The target was a septum formation family protein from Humibacillus xanthopallidus.

Target sequence: MLYITVVDCSATHDAEVTLRALLTGTRKWPGDDAVDAAAEARCNAAFASYVGVPFEQSRLETDFYTTDRTGWSAGDRRLICLVYDPDNTSLTRSLRGSHL

Starting nanobody, numbered sequentially along the chain: QVQLVESGGGLVQPGGSLRLSCAASGFTSSRQIMNWYRQVPGQGLEWVTSITYSGSAKYADSVKGRFTVSRDNPKSTVSLQMNSLKPEDTGVYYCMAGRRFNPANPHWGQGTQVTVSS

Computed backbone of the complex, before any changes:
Amino acid sequence: MLYITVVDCSATHDAEVTLRALLTGTRKWPGDDAVDAAAEARCNAAFASYVGVPFEQSRLETDFYTTDRTGWSAGDRRLICLVYDPDNTSLTRSLRGSHL
Amino acid sequence: QVQLVESGGGLVQPGGSLRLSCAASGFTSSRQIMNWYRQVPGQGLEWVTSITYSGSAKYADSVKGRFTVSRDNPKSTVSLQMNSLKPEDTGVYYCMAGRRFNPANPHWGQGTQVTVSS
């Protein structure tokens, strides 16, 4: 499980959380690619709602944190979707509704 | 299955040009940051350039002004235009798909040989 530092968007930050969710599935590890694909689908939908434009029309990028094989076996299904500006690592205002 | 396949390598004289291509398949979407790395004889693996889905590109100092990376998202391809090639650019060039905040599942191509020699 990766640890992330969460700050208010008025403070300097390099990414924003667009969604906290749980992935679905059996106890069997689906594989890295399958987990990534599921995460991407959820995070694409969250991006459009958060930013105000679809990912394909935006200059912003999306990424995510997910559990790994060990965490999956222990029941961890957490997904954290992110949005970031590839050209600005020192944001001081929120990207929500920015239509960028 | 995610697959990356490089092409366009070859033998070229100093000062010449080459254009490398990387064809990506098996992604549900093209959110990956696309990278070029090279394995230079007598040196380790060296990052050359990266480009995000939205087209934000970055370059190693050793190639700035000579190399240009681009991507065609509808075709799932990434290109590397290499101009003013030097013998020091000789190496195996690898395409790599990765992410900024979750780098745990990178995908690598097989590599393509670039040789710059008289």

Every structure and change in binding described here was computed, not measured.

## Positions 29 and 31

The thing to know about S to D at position 29 with R to Y at position 31 is that the pair greatly weakened the predicted interaction. Binder R31 had hydrogen-bonded to target N44 and lain against F55 and T62, while binder S29 grazed target E40. The mutant could not be placed reliably. Lost contacts or repulsion from E40 could be responsible.

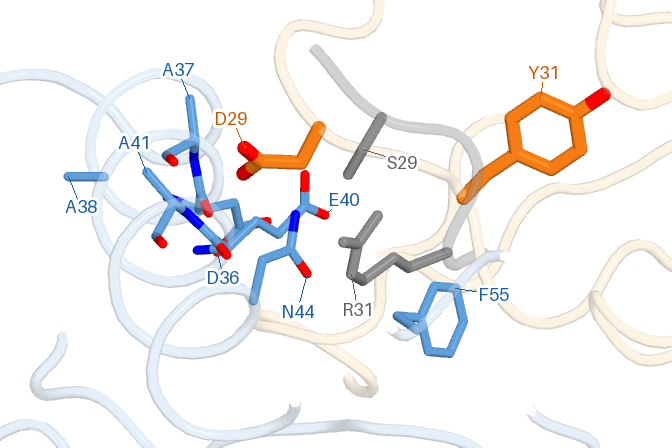
Edits S to D at 29 and R to Y at 31 overlaid on the parent's pose, with old side chains gray, new ones orange, and target residues including E40, N44 and F55 blue. Here and below, any dashes link polar atoms that lie close in one sampled model; some don't hold up in repeat predictions, and the text doesn't count them.

## Position 54

With S to G at position 54, predicted binding was about the same as the parent's. Glycine gave up serine's side-chain contacts with target R59 and E61 but kept the backbone hydrogen bond to E61, suggesting that the hydroxyl was dispensable. The starting design remained the parent.

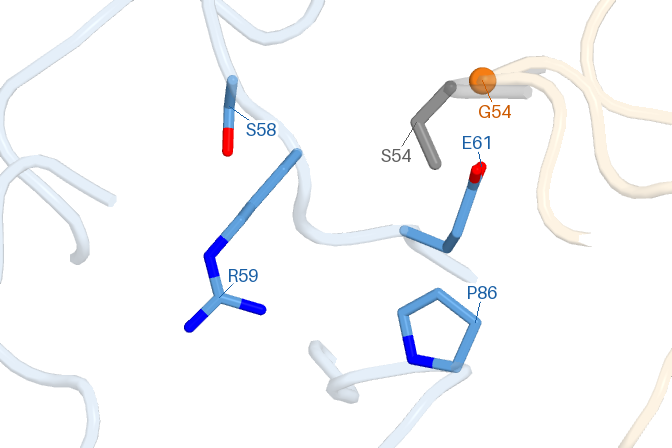
S to G at 54, with target R59 and E61.

## Position 53

Next came Y to H at position 53, and modelled binding improved. Tyrosine had rested on target F55 and E56. Histidine kept the F55 contact and the backbone bond to target E61, adding hydrogen bonds to E61 and to the target backbone at F55 and S58. The smaller, polar ring apparently suited this spot, although binder T52 lost its hold on E61. This mutant became the parent.

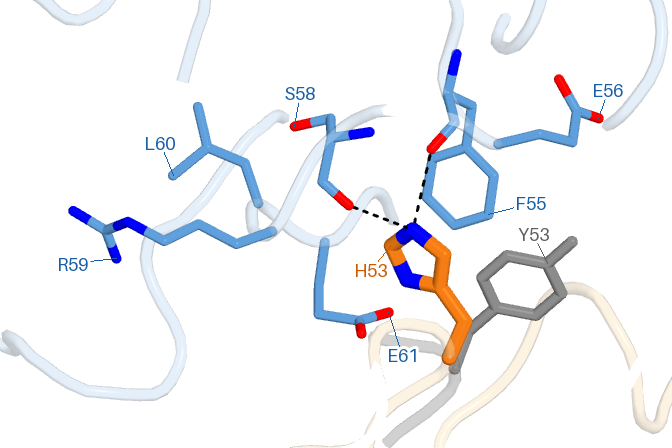
Y to H at 53, with target F55, E56, S58 and E61.

## Position 99

The mutant carrying R to S at position 99 was predicted to bind less strongly than the parent. Arginine had stretched across target D63 and F64, whereas serine offered only a hydrogen bond to D63, probably too little to replace that packing.

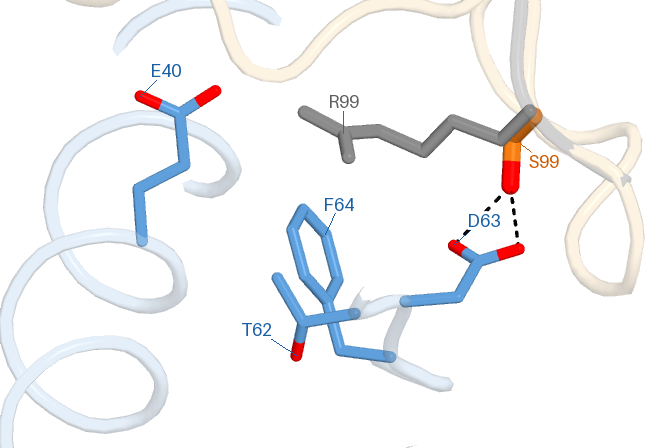
R to S at 99, with target E40, D63 and F64.

## Position 105

Within the binder, N to Y at position 105 sharply decreased predicted affinity. Asparagine had touched target D32 and hydrogen-bonded to D33 and D36 on an acidic helix. Tyrosine, perhaps too bulky, found no stable contact, and binder N102 and H107 also lost hydrogen bonds to the target.

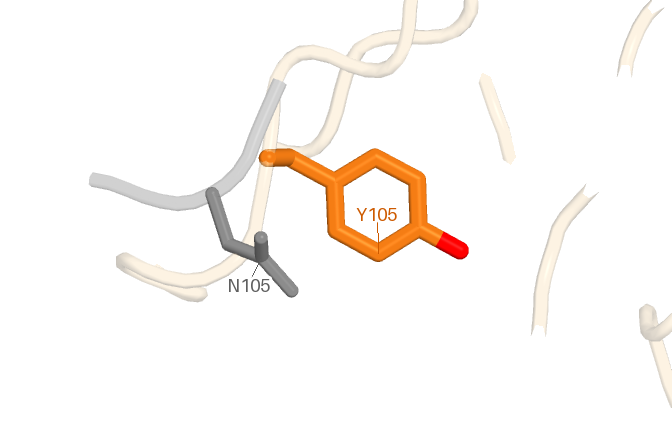
N to Y at 105, with the parent overlaid on the new pose and no target residue near enough to draw.

## Positions 31 and 100

The point about R to K at position 31 with R to W at position 100 is that they left the predicted interaction essentially alone. Lysine still touched target F55 but lost salt bridges to E40 and E56 and the hydrogen bond to N44. Tryptophan kept the contacts with target D63 and Y84 and added P86. A loss and a gain may have cancelled, and neither edit was kept.

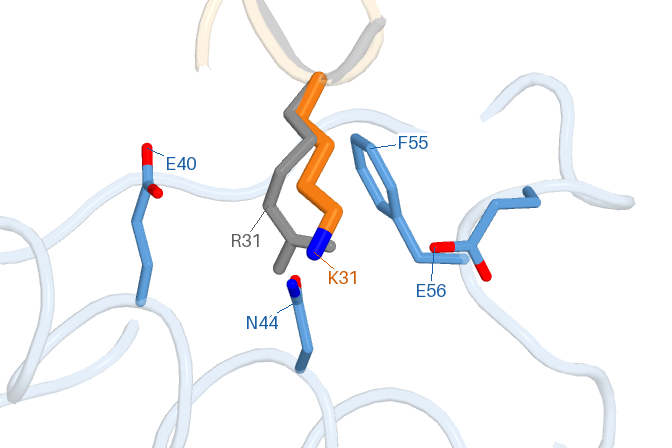
R to K at 31, with target E40, N44, F55 and E56.

## Position 99 again

With R to T at position 99, computed binding was much weaker than the parent's. No dependable pose emerged, but a short, branched threonine would be unlikely to cover target D63 and F64 as arginine had.

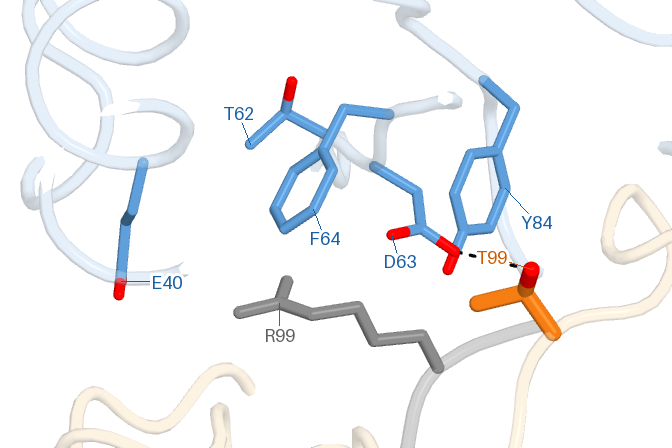
R to T at 99, with target E40, D63 and F64.

## Position 31 alone

For R to Q at position 31, the prediction was that binding improved. Glutamine gave up arginine's salt bridges to target E40 and E56, instead hydrogen-bonding to the E40 backbone and nestling against E40, F55 and T62. Binder S29 and S56 gained hydrogen bonds to target E40 and D87, respectively. Fit seemed to matter more than charge here, even among acidic neighbours. The edit was carried forward.

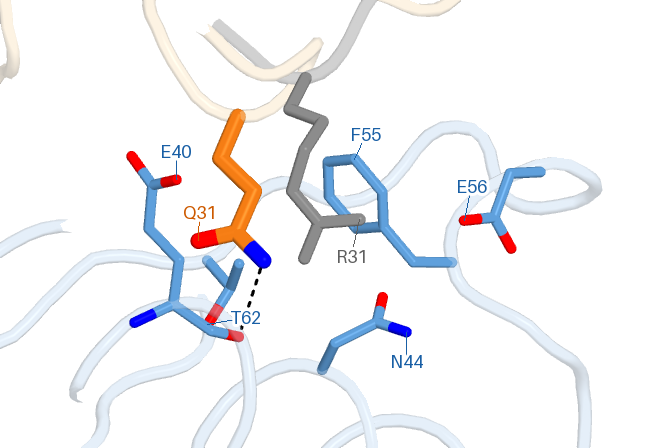
R to Q at 31, with target E40, F55, E56 and T62.

## Back to position 99

The mutant with R to G at position 99 was expected to bind far less strongly than the parent. By now R99 formed a salt bridge with target E40 besides lying on D63 and F64. Glycine has no side chain for either job and may also have loosened the loop; the model gave no trustworthy placement.

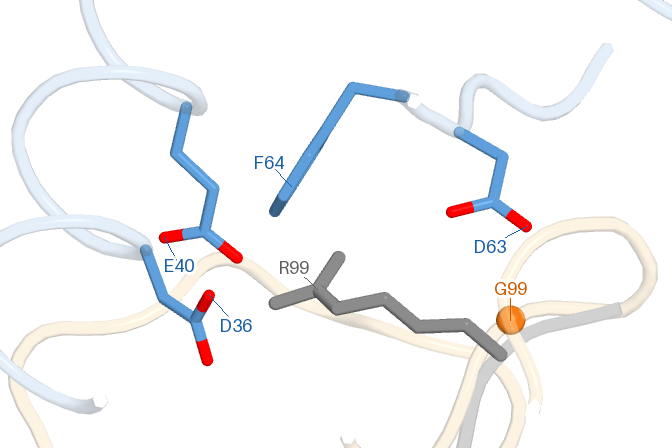
R to G at 99, with target D36, E40, D63 and F64.

## Position 56

Changing S to I at position 56 greatly decreased the binder's modelled affinity. Serine had hydrogen-bonded to target D87, which isoleucine's side chain cannot do. The binder shifted, bringing I56 against target F55 and E56, while binder S29 and Q31 lost their grip on target E40. New contacts from binder W47 and S50 evidently did not compensate.

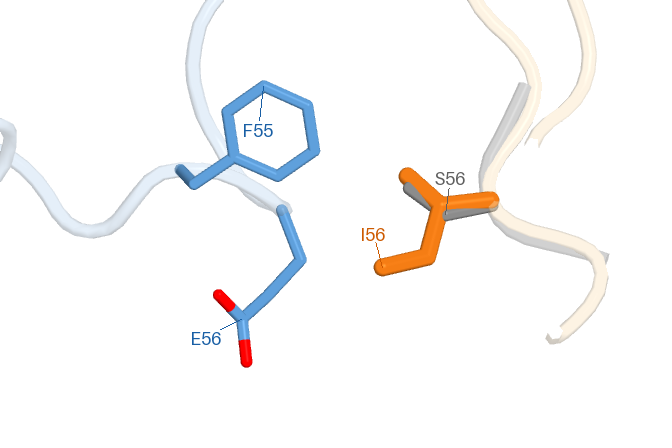
S to I at 56, with the parent overlaid on the new pose beside target F55 and E56.

## Position 27

The thing to know about F to W at position 27 is that it left the predicted interaction much as it was. Phenylalanine had only brushed target A37 and E40. Tryptophan added a hydrogen bond to E40, but such a bond may gain little over one to water. The parent was retained.

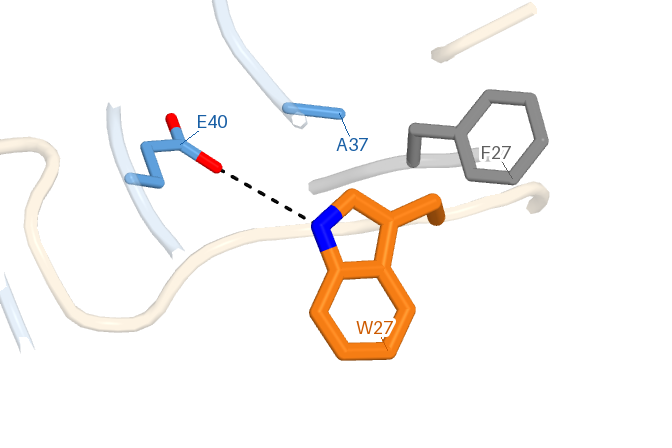
F to W at 27, with target A37 and E40.

## Position 105 again

With N to E at position 105, predicted binding was far weaker than the parent's. The complex could not be modelled with confidence. Glutamate would replace a hydrogen-bond donor with a negative charge beside target D32, D33 and D36, so repulsion is plausible. Taken with the tyrosine result, this suggested that both size and chemistry mattered.

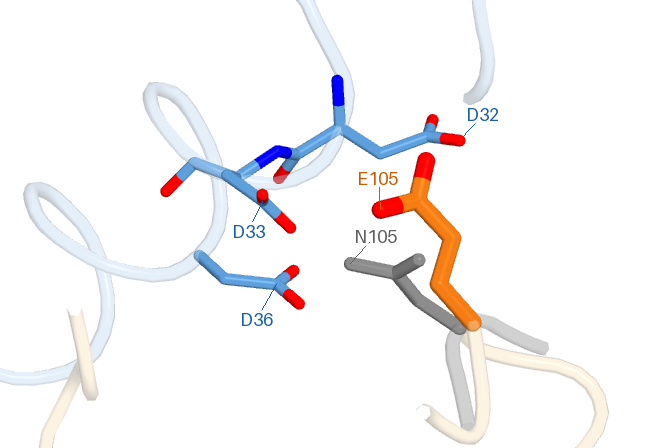
N to E at 105, overlaid on the parent's pose beside target D32, D33 and D36.

## Positions 27 and 33

Here the edits were F to R at position 27 and I to S at position 33, and computed binding worsened. Arginine gained contact with target A37 and a salt bridge to E40, while binder position 33 traded a glancing contact with target Y84 for one with E61. Binder R100 lost its salt bridge to target D14. These contacts do not readily explain the decline, and neither edit was tested alone.

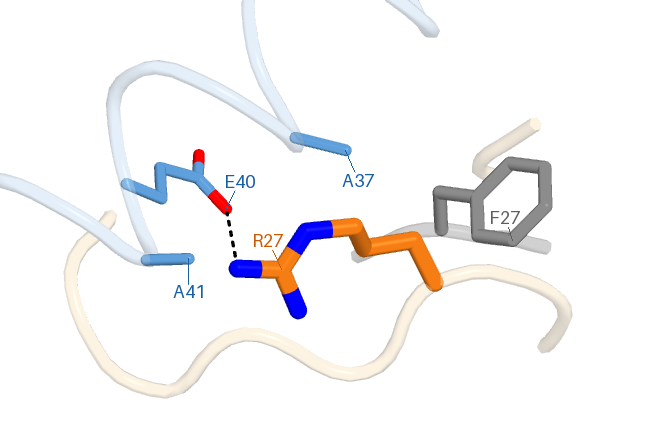
F to R at 27, with target A37, E40 and A41.

## Position 101

The mutant bearing F to M at position 101 was predicted to bind much less strongly than the parent. Phenylalanine had sat among target D14, A15, D63, Y65, L82 and Y84, its backbone hydrogen-bonded to D63. Methionine yielded no reliable pose. Although hydrophobic, its flexible chain probably could not fill this pocket as a flat ring did.

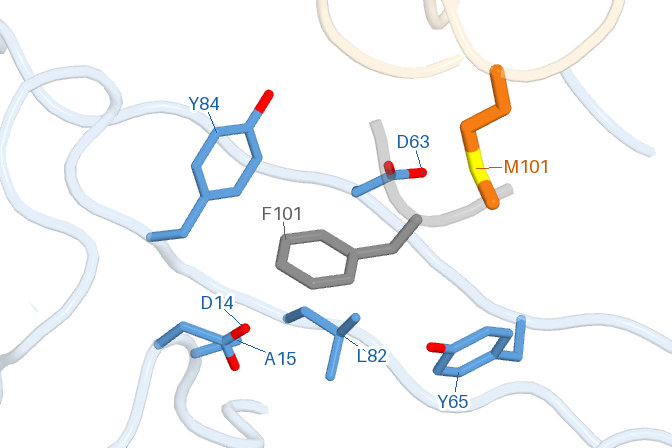
F to M at 101, overlaid on the parent's pose among target residues including Y65, L82 and Y84.

## Positions 30 and 100

Within the binder, S to T at position 30 together with R to V at position 100 increased predicted affinity. Threonine, like serine, only skimmed target F55. Valine lost the salt bridge to target D14 but kept the backbone bond to D63 and the packing against Y84. Binder T28 gained a hydrogen bond to target E40, as it had in two rejected mutants. Beta-branched side chains may have steadied the loops, but neither edit can be credited separately. Both were kept.

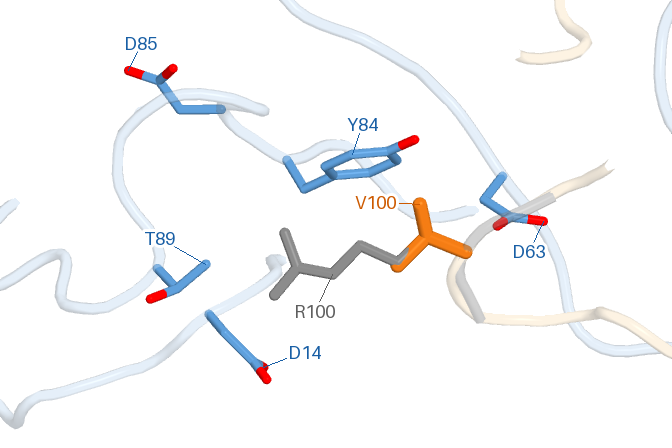
R to V at 100, with target D14, D63 and Y84.

## Positions 99 and 105

The point about R to T at position 99 with N to S at position 105 is that they severely weakened the modelled interaction. No convincing pose was found. The edits shortened side chains that had reached target E40, D63 and F64, and target D32, D33 and D36, respectively. Threonine alone had been very damaging in an earlier parent, so serine's share is unknown.

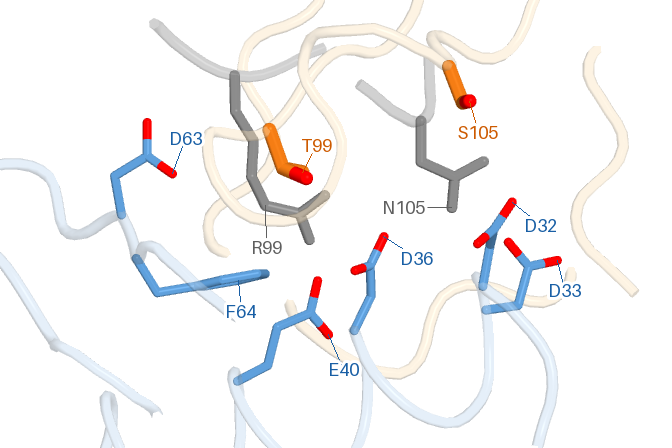
R to T at 99 and N to S at 105, overlaid on the parent's pose beside target D33, D36, E40, D63 and F64.

## What the predictions favored

The best design carried Y to H at position 53, R to Q at position 31, S to T at position 30 and R to V at position 100. It was predicted to bind far better than the start, with a confidently modelled interface.

Final sequence: QVQLVESGGGLVQPGGSLRLSCAASGFTSTQQIMNWYRQVPGQGLEWVTSITHSGSAKYADSVKGRFTVSRDNPKSTVSLQMNSLKPEDTGVYYCMAGRVFNPANPHWGQGTQVTVSS

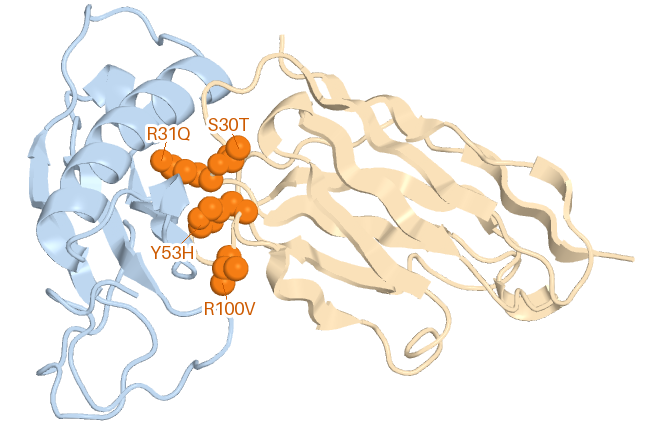
The final complex, with the target pale blue, the binder pale orange and side chains that differ from the start as orange spheres.

The predictions favored a CDR3 loop whose backbone bonded to target D63 and which supplied three key side chains: a long arginine at 99 across target E40, D63 and F64, an aromatic phenylalanine at 101 against target Y65, L82 and Y84, and a compact, neutral asparagine at 105 donating hydrogen bonds to the acidic helix. In the other loops they favored well-fitting polar residues: glutamine at 31 and histidine at 53, both reaching the target backbone, and serine at 56 for target D87.

Binder positions 54 and 100 appeared more tolerant, and although the target surface is acidic, salt bridges alone were a poor guide. The models argued against shortening R99, removing the ring at 101, putting bulk or negative charge at 105, or placing a larger hydrophobic residue at 56.